The starting design is a nanobody of 123 residues, modelled against a methyltransferase from the Terrabacteria group, possibly just one domain of that protein. All structures and outcomes described here are computational predictions, not experimental results.

Target sequence: MNNKVCVDLIVPSVEERYNVFIPVNKKTIEIIFLLNKAINDMTDGNFLISEHLSLINADTGAIYNVDNTFLENKILNGTKLILL

Starting nanobody: QVQLVESGGGLVQAGGSLRLSCAASGRTDDDLLIGWFRQAPGKERESVAAIFLKNGNTHYADSVKGRFTISRDNSKNTVYLQMNSLKPEDTAVYYCAALRDWSSSFSSDDFYWGQGTQVTVSS

The predicted pose of the binder on its target:
Amino acid sequence: MNNKVCVDLIVPSVEERYNVFIPVNKKTIEIIFLLNKAINDMTDGNFLISEHLSLINADTGAIYNVDNTFLENKILNGTKLILL
Amino acid sequence: QVQLVESGGGLVQAGGSLRLSCAASGRTDDDLLIGWFRQAPGKERESVAAIFLKNGNTHYADSVKGRFTISRDNSKNTVYLQMNSLKPEDTAVYYCAALRDWSSSFSSDDFYWGQGTQVTVSS
Repeated sequence: MNNKVCVDLIVPSVEERYNVFIPVNKKTIEIIFLLNKAINDMTDGNFLISEHLSLINADTGAIYNVDNTFLENKILNGTKLILL
Repeated sequence: QVQLVESGGGLVQAGGSLRLSCAASGRTDDDLLIGWFRQAPGKERESVAAIFLKNGNTHYADSVKGRFTISRDNSKNTVYLQMNSLKPEDTAVYYCAALRDWSSSFSSDDFYWGQGTQVTVSS
């Protein structure tokens, strides 16, 4: 049973791209929190941590519901995401 | 060459308004979004507002929702940020930026930024 997806994540504020494995059964708001911490650490504090960021589908421009899991948001392997 | 040129910054009293403009010169037909970012002294750069060019969807930072509006001029490659009810906390250098759609791999050339325009909100 595959319970993770690999996504392409673009973070414009720091001009970085990451390939990230995300558990599908975590709520999107929890994933955003973890991404904030990870990106801030990886950029040596150059990323402003914010619990109010959104995940956005790069191909459609859709803003994902943060109360949904990745599975409920139907985010698949290879999905291109923007964190704003 | 593609350039983004910001204008409209300045000094304003709290509660006031400013309208920022971002004019794009050159080819922009591959752009995915155009947005506004800001960096206050001693702070990291943060997203303020963005508009997705394919469908017109907009996104705003929570700190500016209801006060700022991003829009695009139909006849020009120009994006605006209307800033109302300005607060001292909005003081920052505001940058216009664009992200190009990437096909097979991401490159630093897929981001391009203006030089920035200063917004100062006095109390």

Residues are numbered sequentially along each chain, not by an antibody scheme. The binder's framework supplies much of the interface: F37 and S47 lie against target L84, R45 and W113 engage target E15, and H59 and D62 hydrogen-bond to target S54 and H52. CDR2 sits by the target's loop around T60 and G61, while CDR3 lies across strands carrying target I10, R17, K80 and I82. Each variant is built on the best design so far, called the baseline, and compared with it.

## Variant 1: S105->D

Binder S105, in CDR3, only grazes target R17. The S105->D change seems to do nothing for predicted binding. Aspartate could pair with arginine, but this one remains just as marginal a contact and forms no salt bridge. The baseline stays.

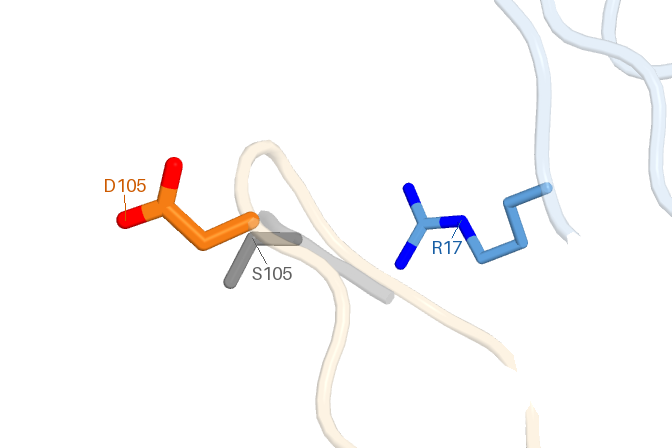
S105->D beside target R17, with the old side chain in gray, the new one in orange and the target in blue. Throughout, dashed lines are the polar contacts of just the one model drawn; the text goes by what most predictions agree on, which may be fewer bonds.

## Variant 2: L99->V and D110->S

In CDR3, L99 rests on target I82, and D110 has no lasting contact. The prediction places this pair above the baseline. V99 now sits against target P12, and S110 hydrogen-bonds to target R17, although binder W102 loses its backbone bond to target K80 and binder F106 leaves target I10. Smaller side chains may let the loop settle more comfortably, but we cannot divide the credit. Both mutations carry forward.

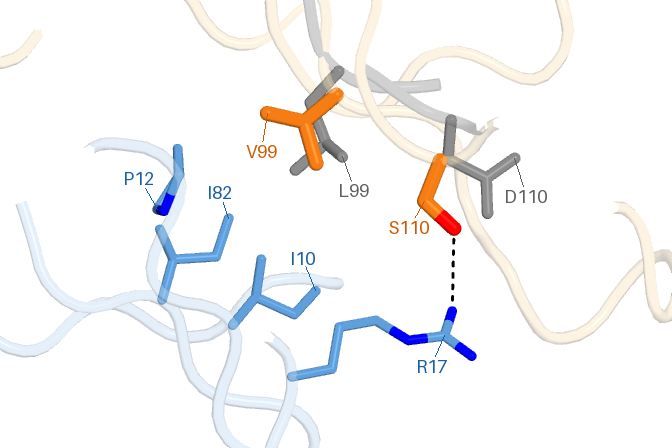
L99->V and D110->S with target I10, P12, R17 and I82.

## Variant 3: L32->S and F111->Q

L32 in CDR1 brushes target A58, while F111 in CDR3 covers target I10, P12 and E15. With both mutations, recognition of the target is expected to deteriorate. S32 remains peripheral, Q111 only skims the three residues the ring covered, and binder W113 loses its hydrogen bond to target E15. Putting a polar amide on a largely nonpolar patch is the likelier cause, though it is not isolated here. Neither mutation is kept.

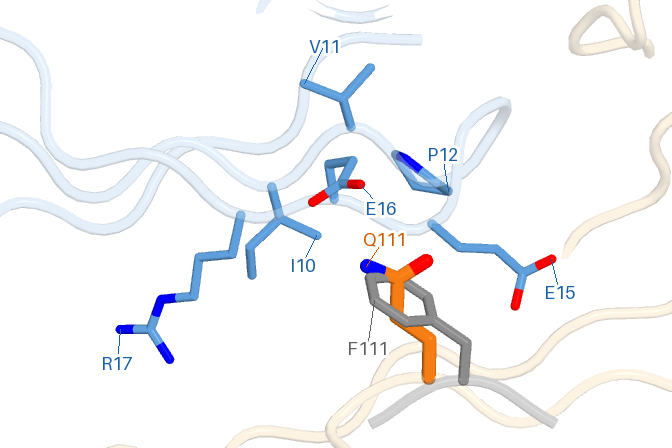
F111->Q with target I10, V11, P12, E15, E16 and R17.

## Variant 4: L32->V

Binder L32, with its light touch on target A58, now changes alone. In the model, L32->V looks neutral for binding. Valine makes fuller contact with A58, and binder W102 gains a hydrogen bond to target D8. Extra contacts need not add up to a better design, and the baseline keeps leucine.

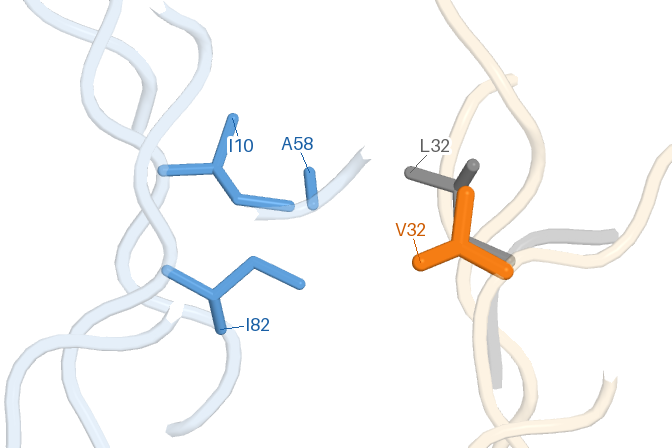
L32->V with target I10, A58 and I82.

## Variant 5: D101->L

D101 in CDR3 forms a salt bridge with target K80 but also lies near the like-charged target D59. Bearing D101->L, the binder is predicted to bind more strongly. Leucine lies against target I82. In CDR2, K54 gains a salt bridge to target D59, F52 reaches target A58, and N57 moves its hydrogen bond from the backbone of target G61 to that of T60. Relieving the repulsion and covering a hydrophobic residue probably outweigh the lost bridge to K80. L101 joins the baseline.

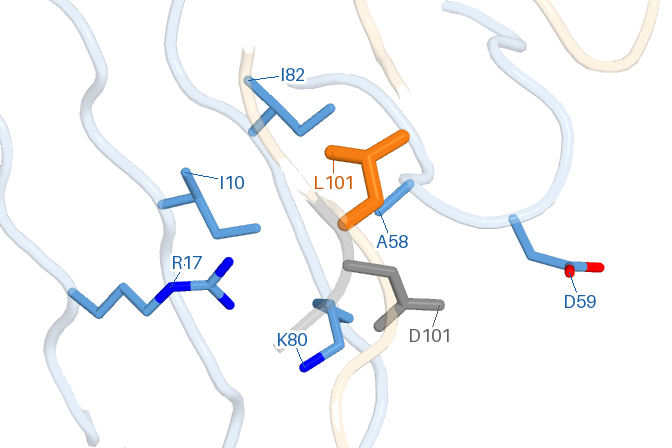
D101->L with target I10, R17, A58, D59, K80 and I82.

## Variant 6: T28->I and F52->L

T28 in CDR1 has no persistent contact, whereas F52 in CDR2 spans target I56, A58, G61 and I82. Together the mutations produce tighter predicted binding than the baseline. I28 still stands clear of the target, and L52 rests on target T60. In CDR3, the backbones of L101 and S104 now hydrogen-bond to target R17, and S107 bonds to that arginine's backbone. Removing the ring may let the binder reseat, but neither mutation is tested alone. Both carry forward.

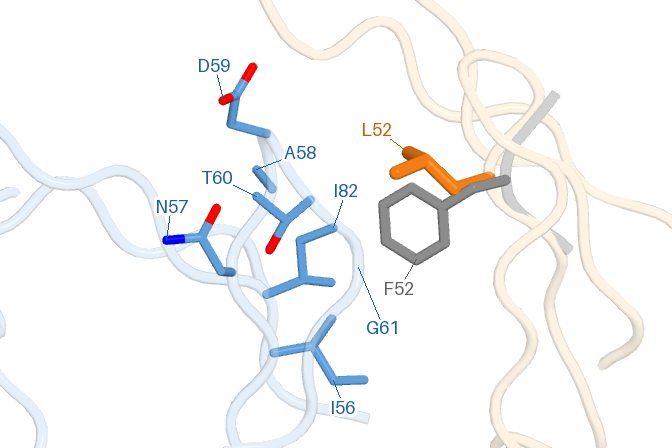
F52->L with the target stretch from I56 to G61 and target I82.

## Variant 7: L101->K and S110->G

Binder L101 contacts target I82 and bonds through its backbone to target R17, which also takes a hydrogen bond from binder S110. These changes seem to hurt predicted binding. K101 finds no stable partner, and G110 hardly reaches R17. Binder K54 loses its bridge to target D59, and W102 leaves target A58 and D59. Lysine may be unwelcome near target K80 and R17, and glycine has no hydroxyl to offer, so either could contribute. The baseline stands.

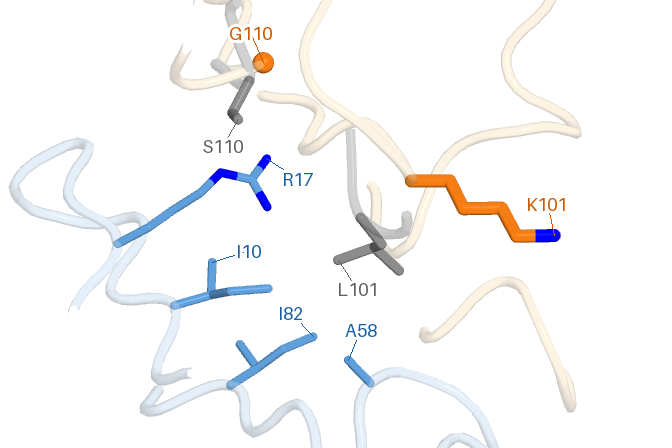
L101->K and S110->G with target I10, R17, A58 and I82.

## Variant 8: S107->D

Binder S107 hydrogen-bonds to the backbone of target R17. The model places S107->D level with the baseline. Aspartate has no sustained contact, and binder S104 also loses its bond to R17. These two hydrogen bonds therefore appear to contribute little overall. Serine stays.

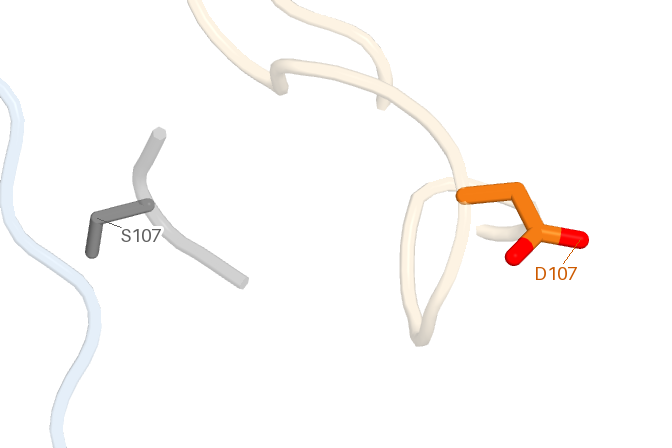
S107->D, with the old binder laid onto the new pose and no target residue near enough to draw.

## Variant 9: L101->Y and S107->I

Binder L101 lies on target I82, and both it and S107 hydrogen-bond to target R17. With this pair, recognition is expected to deteriorate sharply. Y101 keeps the leucine's contacts, adds packing and a backbone-directed hydrogen bond at target A58, and I107 leans on R17. However, binder W102 leaves A58, K54 loses target D59, and L52 shifts from target T60 to G61. The larger ring may gain its contacts at its neighbours' expense, although I107 could share the blame. Both are discarded.

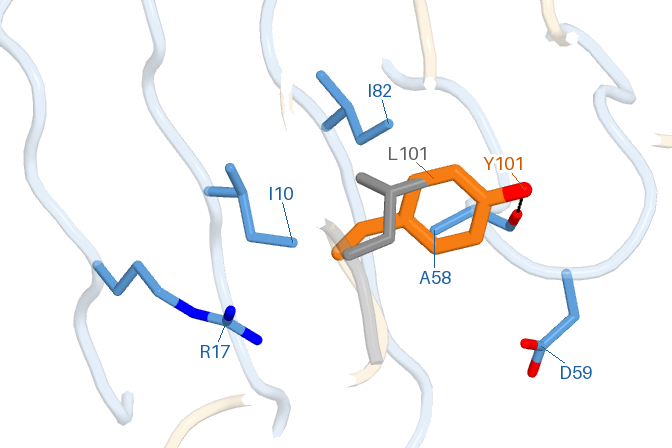
L101->Y with target I10, R17, A58, D59 and I82.

## Variant 10: V99->Y

Binder V99 sits against target P12. In the model, V99->Y hurts binding badly. Tyrosine contacts target I10 instead, and losses spread across the binder: F37 leaves target L84, L52 leaves target T60, and W102 leaves target A58. This suggests that the ring is too large for its place and disturbs how the whole binder sits. Valine is retained.

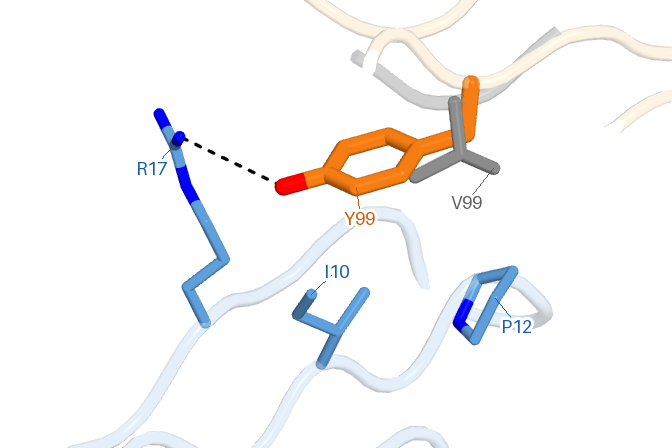
V99->Y with target I10, P12 and R17.

## Variant 11: S107->L

We return to binder S107 and its bond to the backbone of target R17. Bearing S107->L, the binder is predicted to bind with about the same strength. Leucine lies along target E16 and R17, while binder S104 loses its bond to R17. As both aspartate and leucine are tolerated, the position is probably a permissive edge. The baseline is unchanged.

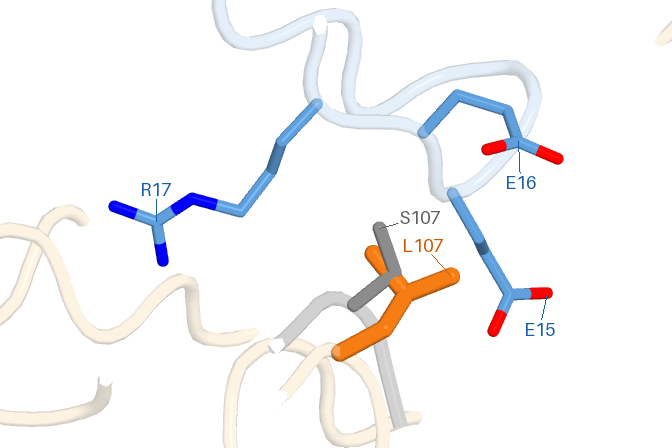
S107->L with target E15, E16 and R17.

## Variant 12: L52->V and L101->E

Binder L52 touches target T60, and L101 contacts target I82 and R17. The pair produces much looser predicted binding than the baseline. V52 moves to target G61, and E101 recreates the original aspartate's situation, bridging to target K80 while close to target D59. Binder K54 loses its bridge to D59, and the R100 backbone loses a bond to target R17. Renewed repulsion would agree with variant 5, though V52 may also matter. Neither is kept.

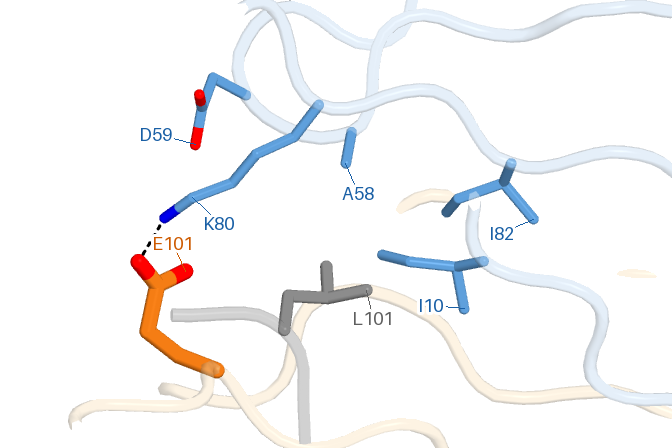
L101->E with target I10, A58, D59, K80 and I82.

## Variant 13: N55->T

N55 in CDR2 hydrogen-bonds to the backbone of target T60. The N55->T change seems to leave predicted binding where it was. Threonine preserves the bond and adds some packing on T60, so one small polar side chain can apparently do the other's job. The baseline keeps asparagine.

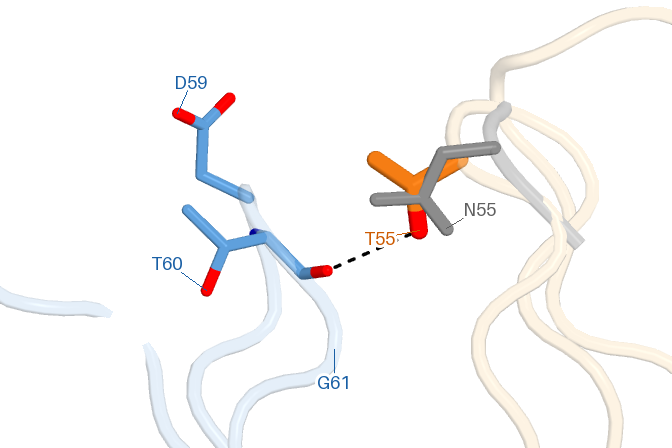
N55->T with target D59, T60 and G61.

## Variant 14: F111->L

In the current baseline, binder F111 covers target I10, P12, E15, E16 and R17. The prediction places F111->L far below the baseline. Leucine reaches only E15, and binder L101, S104 and S107 all lose their hydrogen bonds to R17. Since glutamine also fails to cover this patch, the broad, flat ring seems to matter beyond simple hydrophobicity, perhaps by bracing CDR3. Phenylalanine stays.

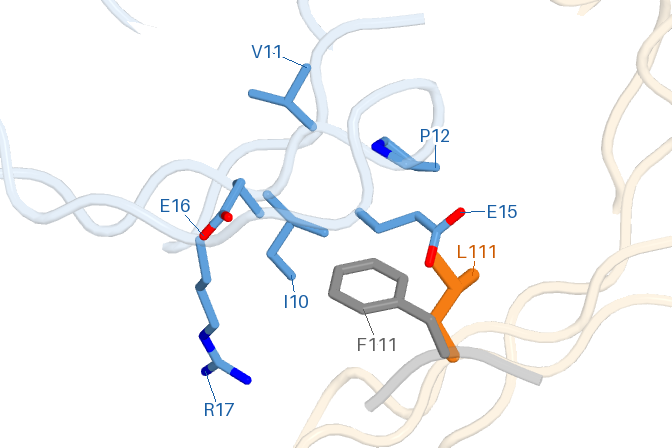
F111->L with target I10, V11, P12, E15, E16 and R17.

## Variant 15: L101->M

Binder L101 has its side chain on target I82 and its backbone bonded to target R17. Should L101->M be made, recognition is expected to worsen greatly. Methionine keeps both contacts and adds target I10 and A58, while binder W102 leaves A58, and S104 and S107 lose their bonds to R17. The contacts do not fully explain so large a drop, since those two bonds were dispensable in variant 8. Leucine's shorter, branched shape may suit the site better, and it remains.

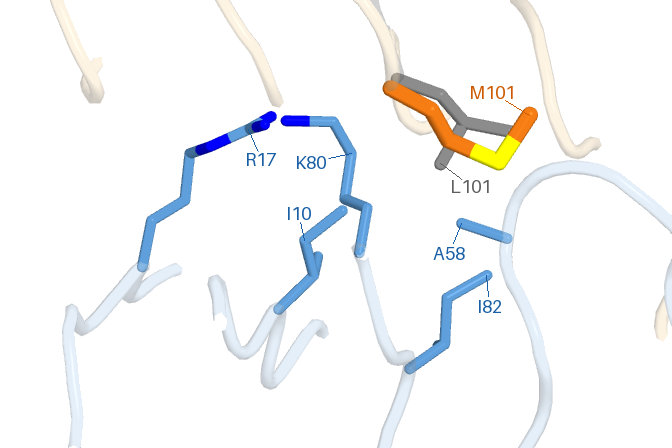
L101->M with target I10, R17, A58, K80 and I82.

## Variant 16: V99->L and S110->D

These mutations restore two starting residues, replacing binder V99 on target P12 and binder S110 bonded to target R17. In the model, the reversal is very harmful to binding. L99 contacts target I10, as tyrosine did. D110 forms a salt bridge with R17, but binder L101, S104 and S107 lose their bonds to it. Crowding at position 99 would fit variants 2 and 10, though aspartate may also disturb the arginine. The baseline holds.

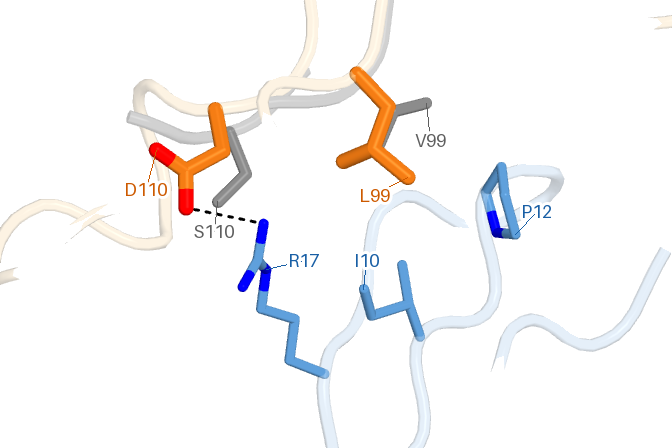
V99->L and S110->D with target I10, P12 and R17.

## Variant 17: S105->K and S107->T

Binder S105 barely reaches target R17, and S107 bonds to that residue's backbone. The pair produces predicted binding equivalent to the baseline. K105 has no regular contact, and T107 only brushes target E15, E16 and R17. Position 105 thus accepts either charge, probably because it is largely exposed to solvent. Neither mutation is adopted.

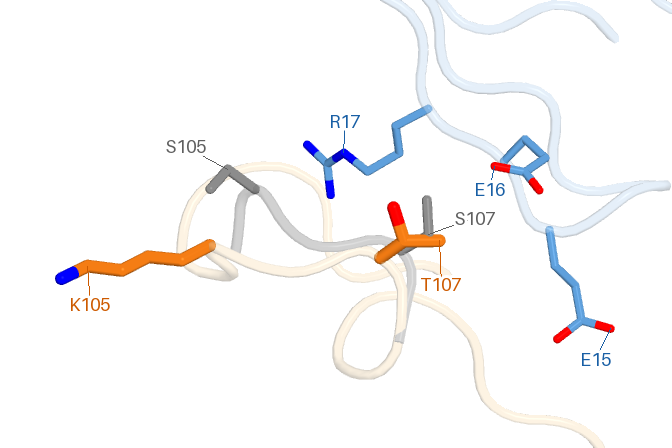
S105->K and S107->T with target E15, E16 and R17.

## The overall best design

The best design is variant 6, carrying T28->I, F52->L, L99->V, D101->L and D110->S. It is predicted to bind far better than the start, and its interface is modelled with confidence.

Final nanobody: QVQLVESGGGLVQAGGSLRLSCAASGRIDDDLLIGWFRQAPGKERESVAAILLKNGNTHYADSVKGRFTISRDNSKNTVYLQMNSLKPEDTAVYYCAAVRLWSSSFSSDSFYWGQGTQVTVSS

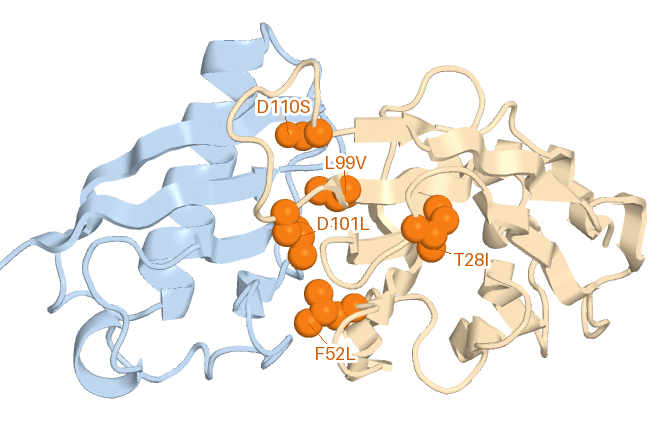
The final complex, with the target in pale blue, the binder in pale orange and the side chains that differ from the start as orange spheres.

## What this target wants

The predictions favor closely fitted nonpolar side chains in CDR3: a broad aromatic ring at binder position 111 over target I10, P12 and E15 to R17, a small valine at 99 against target P12, and leucine at 101 on target I82. They also favor serine at 110, bonded to target R17, and leucine at 52, on target T60, although both are supported only by paired mutations.

Around this core, the preferred design has binder K54 paired with target D59, a small hydrogen-bonding residue at 55, and W102 on target A58, D59 and K80. The framework contacts of F37, R45, H59 and W113 persist from the start, but are never tested by mutation. Binder positions 105 and 107 tolerate varied chemistry without gain.

The predictions argue against enlarging position 99, removing the ring at 111, or giving 101 a charged, longer or bulkier side chain. They also caution against accepting a new salt bridge or extra packing when it costs neighbouring residues their hold on the target.